The target is the lactose/cellobiose-specific IIB subunit of a phosphotransferase system from Bacillota.

Target sequence: MKILIVCNAGMSTGIMQIKLQKCIESDGQKASVEAIPLTEIEQNLEGTDIILLGPQVRFAEDEIKRMTKNSIPVFSIDIQDFGLMRAENVWQQIKKELSKK

Starting nanobody binder: EVQLLESGGGEVQPGGSLRLSCAASGFTVSTSQMSWYRQAPGKQREWVSTIFSTGGTWYAESVKGRFTISRDNAKNTLYLQMSSLRAEDTAVYYCAKLTEGYGEEGIIYYDYWGQGTLVTVKP

Nothing here is measured in the lab: structures and outcomes alike are computed predictions.

## Variant 1: F52Y and L98V

With the starting design as the baseline, F52Y plus L98V sharply lowers predicted affinity. Originally, binder F52 in CDR2 rests on target F59, while binder L98 in CDR3 contacts target P55, Q56, R58 and I79. The variant cannot be placed reliably, so either the added hydroxyl or the shorter side chain could be responsible. The start remains the working design.

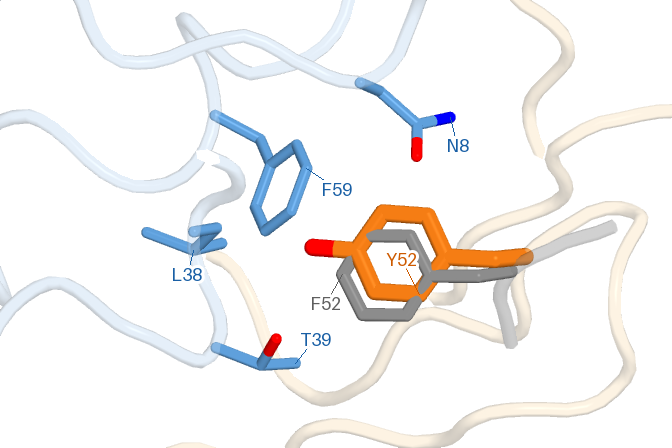
F52Y beside target N8, L38, T39 and F59, with the old side chain gray, the new one orange and target residues blue. These views use one predicted model apiece and draw its polar contacts as dashes; the text counts only contacts that most of the models share.

## Variant 2: T54D and Y102E

If T54D and Y102E are introduced, the prediction is essentially unchanged binding. Neither binder position, in CDR2 and CDR3 respectively, holds a steady target contact before or after, which may explain why two added negative charges are tolerated. Neither change is kept.

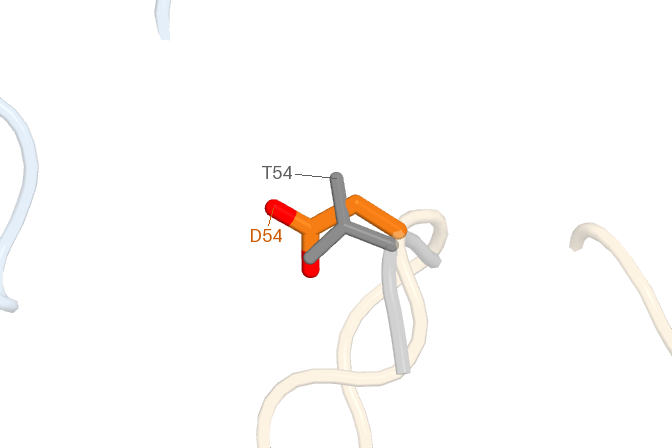
T54D, with no target residue close enough to draw.

## Variant 3: L98K and E100D

With L98K and E100D applied, binding is expected to be greatly reduced. Lysine brings a charge where binder L98 meets the target's nonpolar P55 and I79 and positive R58, plausibly a poor match. Binder E100, which is shortened, only grazes target Q56. No reliable arrangement emerges, and both changes are dropped.

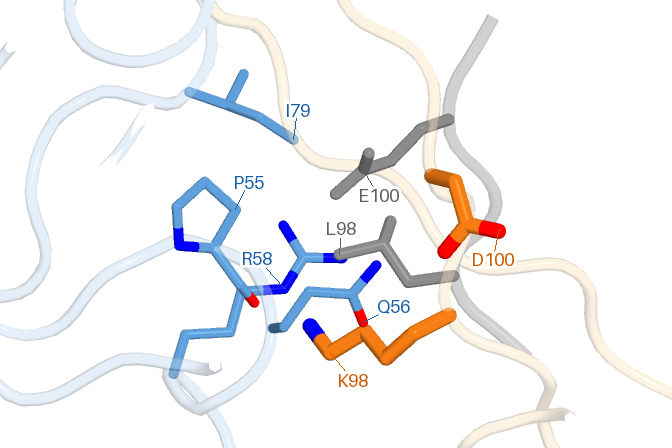
L98K and E100D laid onto the earlier pose, with target P55, Q56, R58 and I79.

## Variant 4: T50A and F52Y

With T50A and F52Y, the modelled complex seems far more loosely bound. Both original CDR2 residues lean on target F59, so trimming one and adding a polar tip to the other may spoil that fit. The new contacts are too uncertain to confirm this, and the pair is discarded.

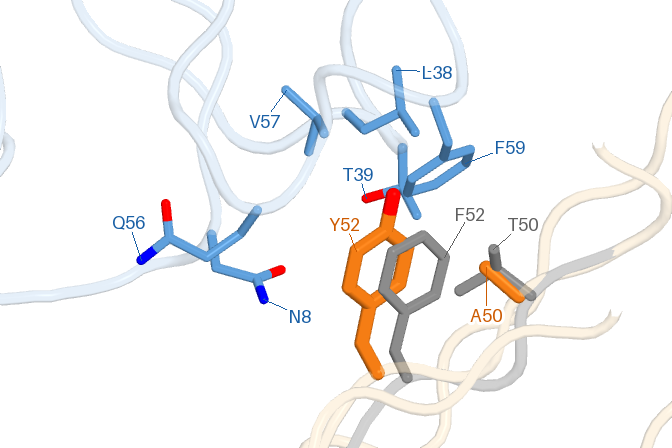
T50A and F52Y near target N8, L38, T39, Q56, V57 and F59.

## Variant 5: E105D and Y109R

Relative to the working design, E105D plus Y109R is predicted to disfavor complex formation. Binder Y109 in CDR3 covers target P55, I79 and F82, whereas arginine finds no steady partner, probably because this patch is nonpolar. Binder position 105 loses its faint contact with target L84. The binder shifts, gaining contacts elsewhere but pulling its L98 off target P55 and Q56. The working design stands.

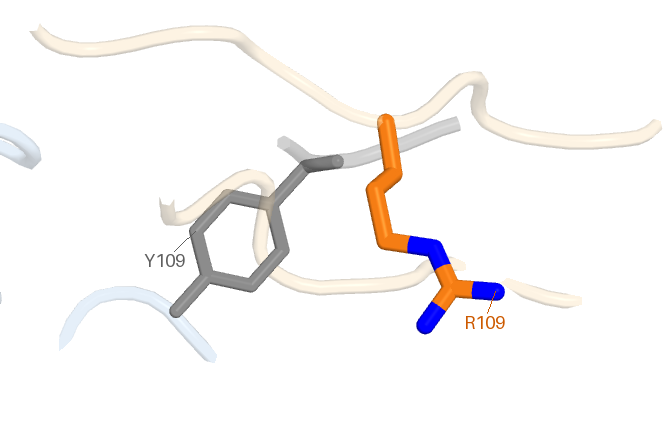
Y109R, with the old binder laid onto the new pose and no target residue near enough to draw.

## Variant 6: L98F and E105Y

In the L98F and E105Y variant, predicted recognition of the target roughly equals that of the working design. Binder F98 keeps target P55 and Q56 but gives up R58, I79 and a hydrogen bond, while binder Y105 only skims target L84. Elsewhere another hydrogen bond goes, perhaps offset by new contacts with target V57 and M67. Neither change is adopted.

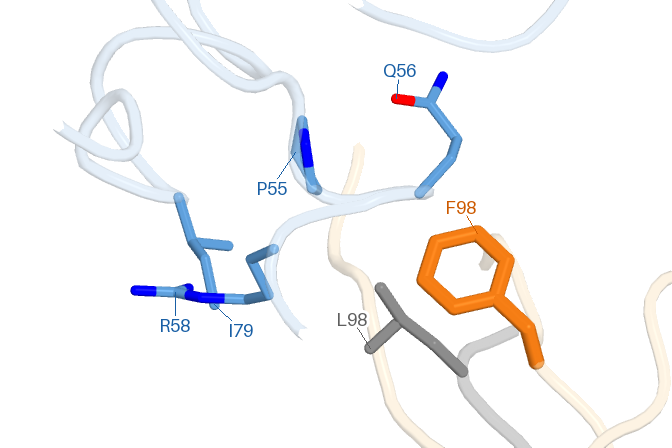
L98F with target P55, Q56, R58 and I79.

## Variant 7: I107D and Y109D

Against the working design, I107D plus Y109D greatly lowers computed affinity. Binder I107 shares a backbone hydrogen bond with target G83, close to the nonpolar patch under binder Y109. Two carboxylates would probably be costly to strip of water here. The variant has no dependable placement and is dropped.

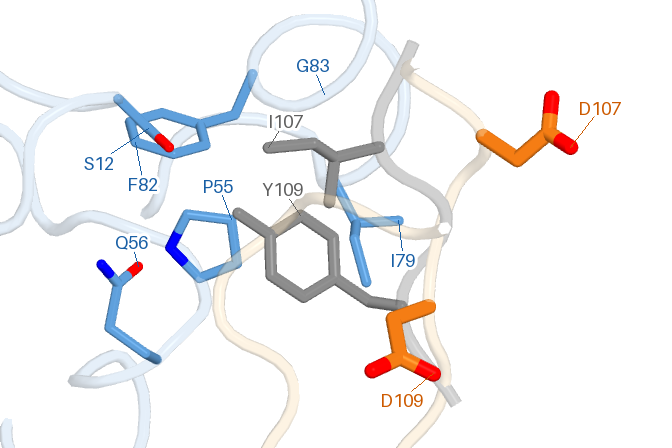
I107D and Y109D near target P55, Q56, I79, F82 and G83.

## Variant 8: Q33M and W58F

If Q33M and W58F are introduced, the predicted verdict is impaired binding. Binder Q33 in CDR1 hydrogen-bonds to target N8 and the backbone of target Q56; methionine touches both but forms neither bond, a plausible cost. In CDR2, binder F58 keeps target L38 and adds M67, while binder F52 loses target F59. Neither change is kept.

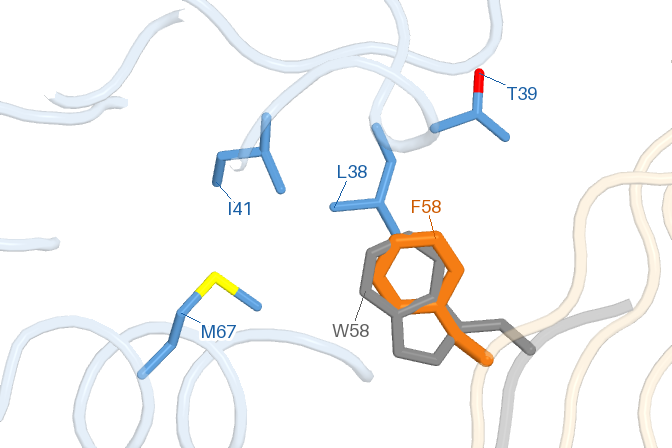
W58F with target L38, T39, I41 and M67.

## Variant 9: E105G and Y109I

With E105G and Y109I applied, binding is predicted to be enhanced. Binder I109 keeps target P55 and F82 and trades I79 for Q56, while binder G105 just brushes target G83 and L84. Binder F52 gains target N8, T39 and V57, although binder L98 loses target P55 and its hydrogen bond to Q56. A compact nonpolar side chain and a flexible glycine may let the binder settle better, but their effects cannot be separated. Both enter the working design.

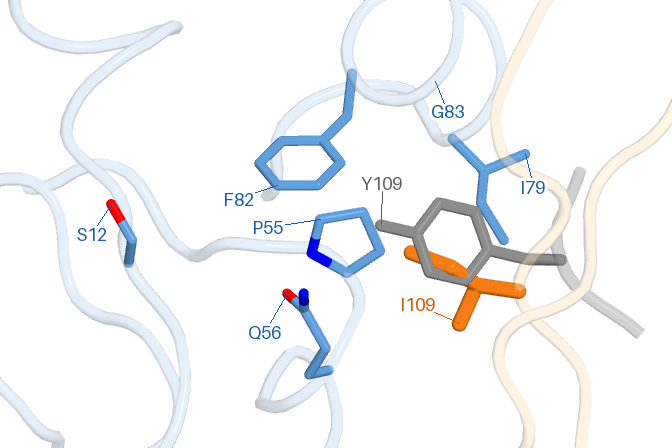
Y109I with target S12, P55, Q56, I79, F82 and G83.

## Variant 10: T57I and I107P

With T57I and I107P, the modelled complex seems more tightly bound. Where binder I107 offers a backbone hydrogen bond to target G83, proline nestles against target I79, G83 and L84 and bonds through its backbone to Q80. Its rigid, nonpolar ring may shape CDR3 to this helix. Binder position 57 only grazes target T39 either way, while neighboring binder W58 exchanges target T39 for A60 and E63. Both changes are carried forward.

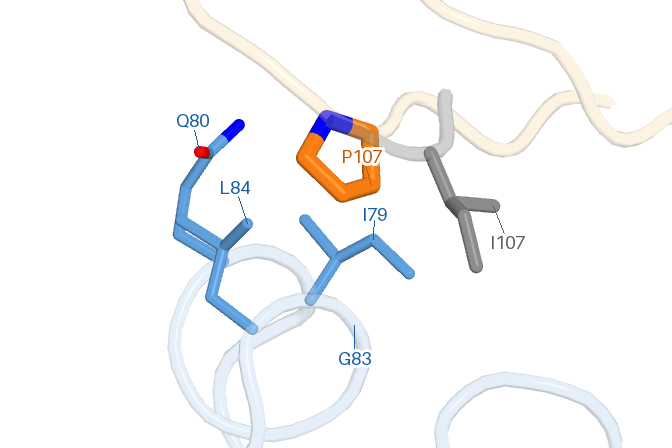
I107P with target I79, Q80, G83 and L84, the old binder laid onto the new pose.

## Variant 11: F52Y and T54P

Relative to the updated working design, F52Y plus T54P is predicted to strongly disfavor complex formation. Binder F52 sits among target N8, L38, T39, V57 and F59, but tyrosine retains only N8, suggesting little room for a hydroxyl. Binder P54 loses a faint contact with target A9 and may also distort CDR2. Both are dropped.

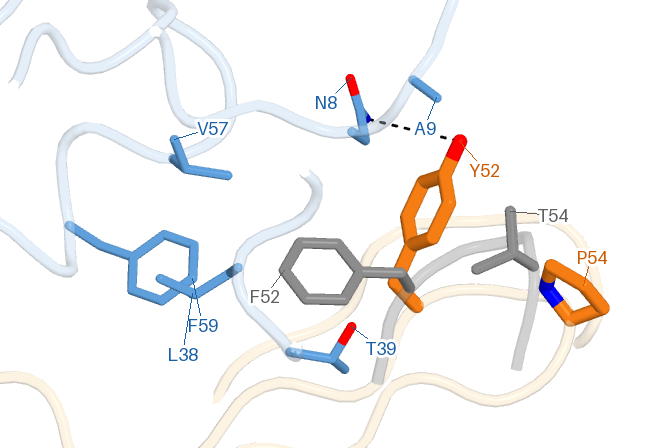
F52Y and T54P with target N8, A9, L38, T39, V57 and F59.

## Variant 12: E100D and P107E

In the E100D and P107E variant, computed recognition is far poorer than in the working design. Binder E100 now hydrogen-bonds to target Q56, which the shorter aspartate scarcely reaches. Binder E107 loses all of proline's helix contacts, perhaps because charge suits target I79 and L84 poorly. The binder shifts, and despite a salt bridge gained between its D111 and target R58, the variant is set aside.

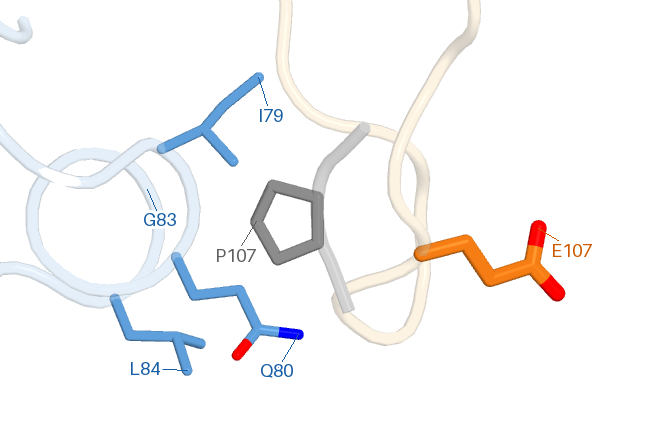
P107E with target I79, Q80, G83 and L84.

## Variant 13: F52Y and Y110E

With the working design as the baseline, F52Y plus Y110E sharply lowers predicted affinity. Binder Y110 only skims target R58, whereas binder F52 is well surrounded. The variant cannot be placed reliably and is dropped. Suspicion falls on F52Y, which fares badly with four different companions, though never tested alone.

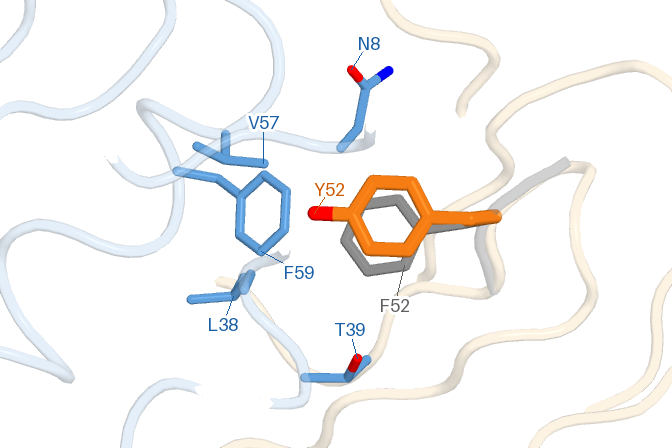
F52Y laid onto the earlier pose, with target N8, L38, T39, V57 and F59.

## Variant 14: T50W and G105S

If T50W and G105S are introduced, binding is expected to be severely impaired. Binder T50 lies against target F59, where tryptophan may be too bulky. Binder G105 now bonds through its backbone to target Q80, possibly in a conformation serine resists. No trustworthy arrangement emerges, and neither change stays.

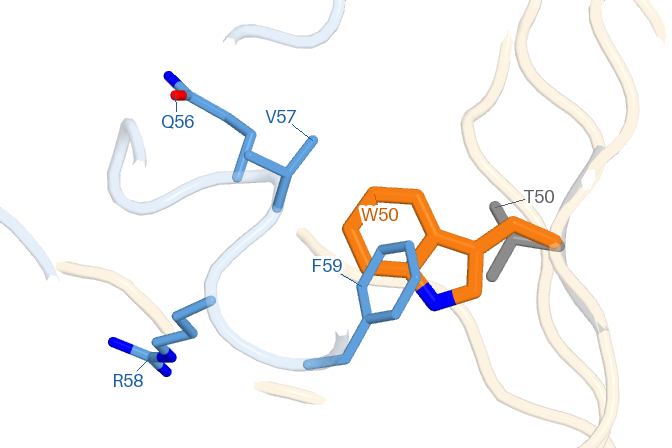
T50W laid onto the earlier pose, with target Q56, V57, R58 and F59.

## Variant 15: W58R and I109F

With W58R and I109F applied, predicted binding is greatly reduced. Binder W58 spans target L38, A60, E63 and M67; arginine could pair with the glutamate but would probably cover the nonpolar residues poorly. Binder F109 may crowd target P55, Q56 and I79, where isoleucine fits. The new contacts are unresolved, and the pair is discarded.

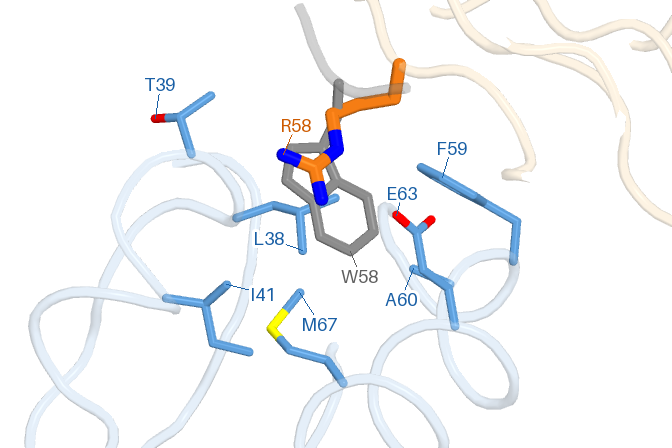
W58R near target L38, F59, A60, E63 and M67.

## Variant 16: L98Y and I109V

With L98Y and I109V, the modelled complex seems more loosely bound. Binder Y98 keeps target Q56 and adds P55, but the smaller binder V109 loses both, touching target R58 and I79. Hydrogen bonds from binder Q33 to target N8 and binder E100 to target Q56 also vanish, which may outweigh the gain. The working design stands.

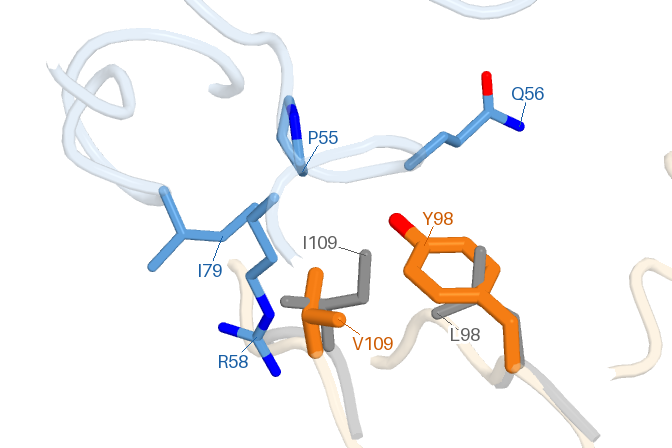
L98Y and I109V with target P55, Q56, R58 and I79.

## Variant 17: Q33Y and G106R

Relative to the working design, Q33Y plus G106R is predicted to strongly disfavor complex formation. Tyrosine probably cannot reproduce binder Q33's hydrogen bonds to target N8 and Q56. Arginine adds bulk and charge where binder G106 lightly meets target Q80. With no reliable placement the cause stays open, and both are dropped.

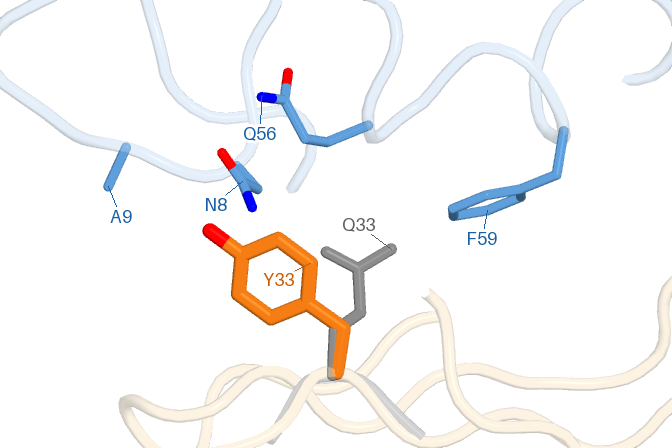
Q33Y laid onto the earlier pose, with target N8, A9, Q56 and F59.

## Variant 18: T54A and L98D

In the T54A and L98D variant, predicted recognition is far poorer than in the working design. Binder T54 hardly reaches target A9, so the likelier cause is a charge replacing binder L98 against target Q56, echoing L98K. The new contacts cannot be established, and neither change is kept.

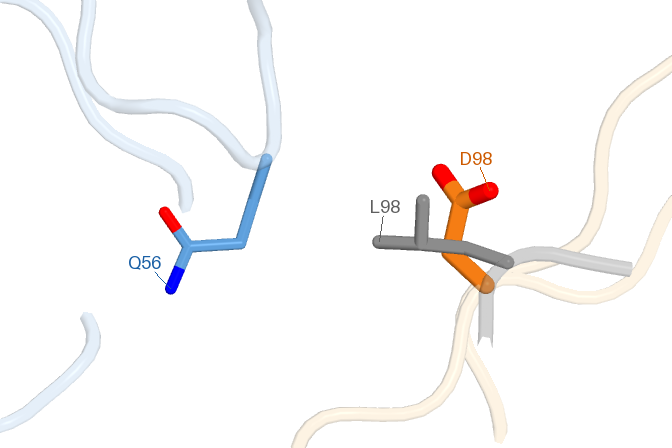
L98D with target Q56.

## What the predictions favor

The best design carries T57I, E105G, I107P and Y109I. It has a confidently modelled interface and is predicted to bind far better than the start.

Final sequence: EVQLLESGGGEVQPGGSLRLSCAASGFTVSTSQMSWYRQAPGKQREWVSTIFSTGGIWYAESVKGRFTISRDNAKNTLYLQMSSLRAEDTAVYYCAKLTEGYGEGGPIIYDYWGQGTLVTVKP

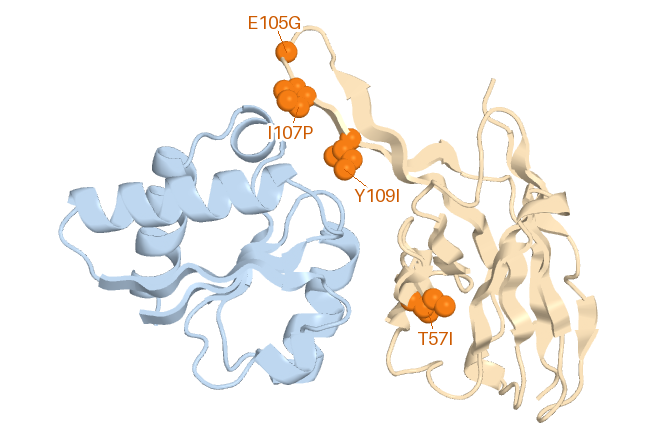
The final complex, target pale blue and binder pale orange, with side chains that differ from the start as orange spheres.

The predictions favor closely fitted nonpolar side chains supported by a few hydrogen bonds, though paired changes make each preference an inference. Around target L38 and F59, the binder does best with aromatic W47, F52 and W58 and a modestly sized T50. Binder Q33 supplies hydrogen bonds to target N8 and Q56, and binder E100 has the length to bond to the latter too.

In CDR3, the favored residues are leucine or phenylalanine at 98, isoleucine at 109 against target P55, Q56 and I79, and glycine at 105 with proline at 107 along the target helix from I79 to L84. The predictions argue against charge at binder positions 58, 98, 107 and 109, tyrosine at 52, bulk at 50, and giving up the hydrogen bonds at 33 and 100.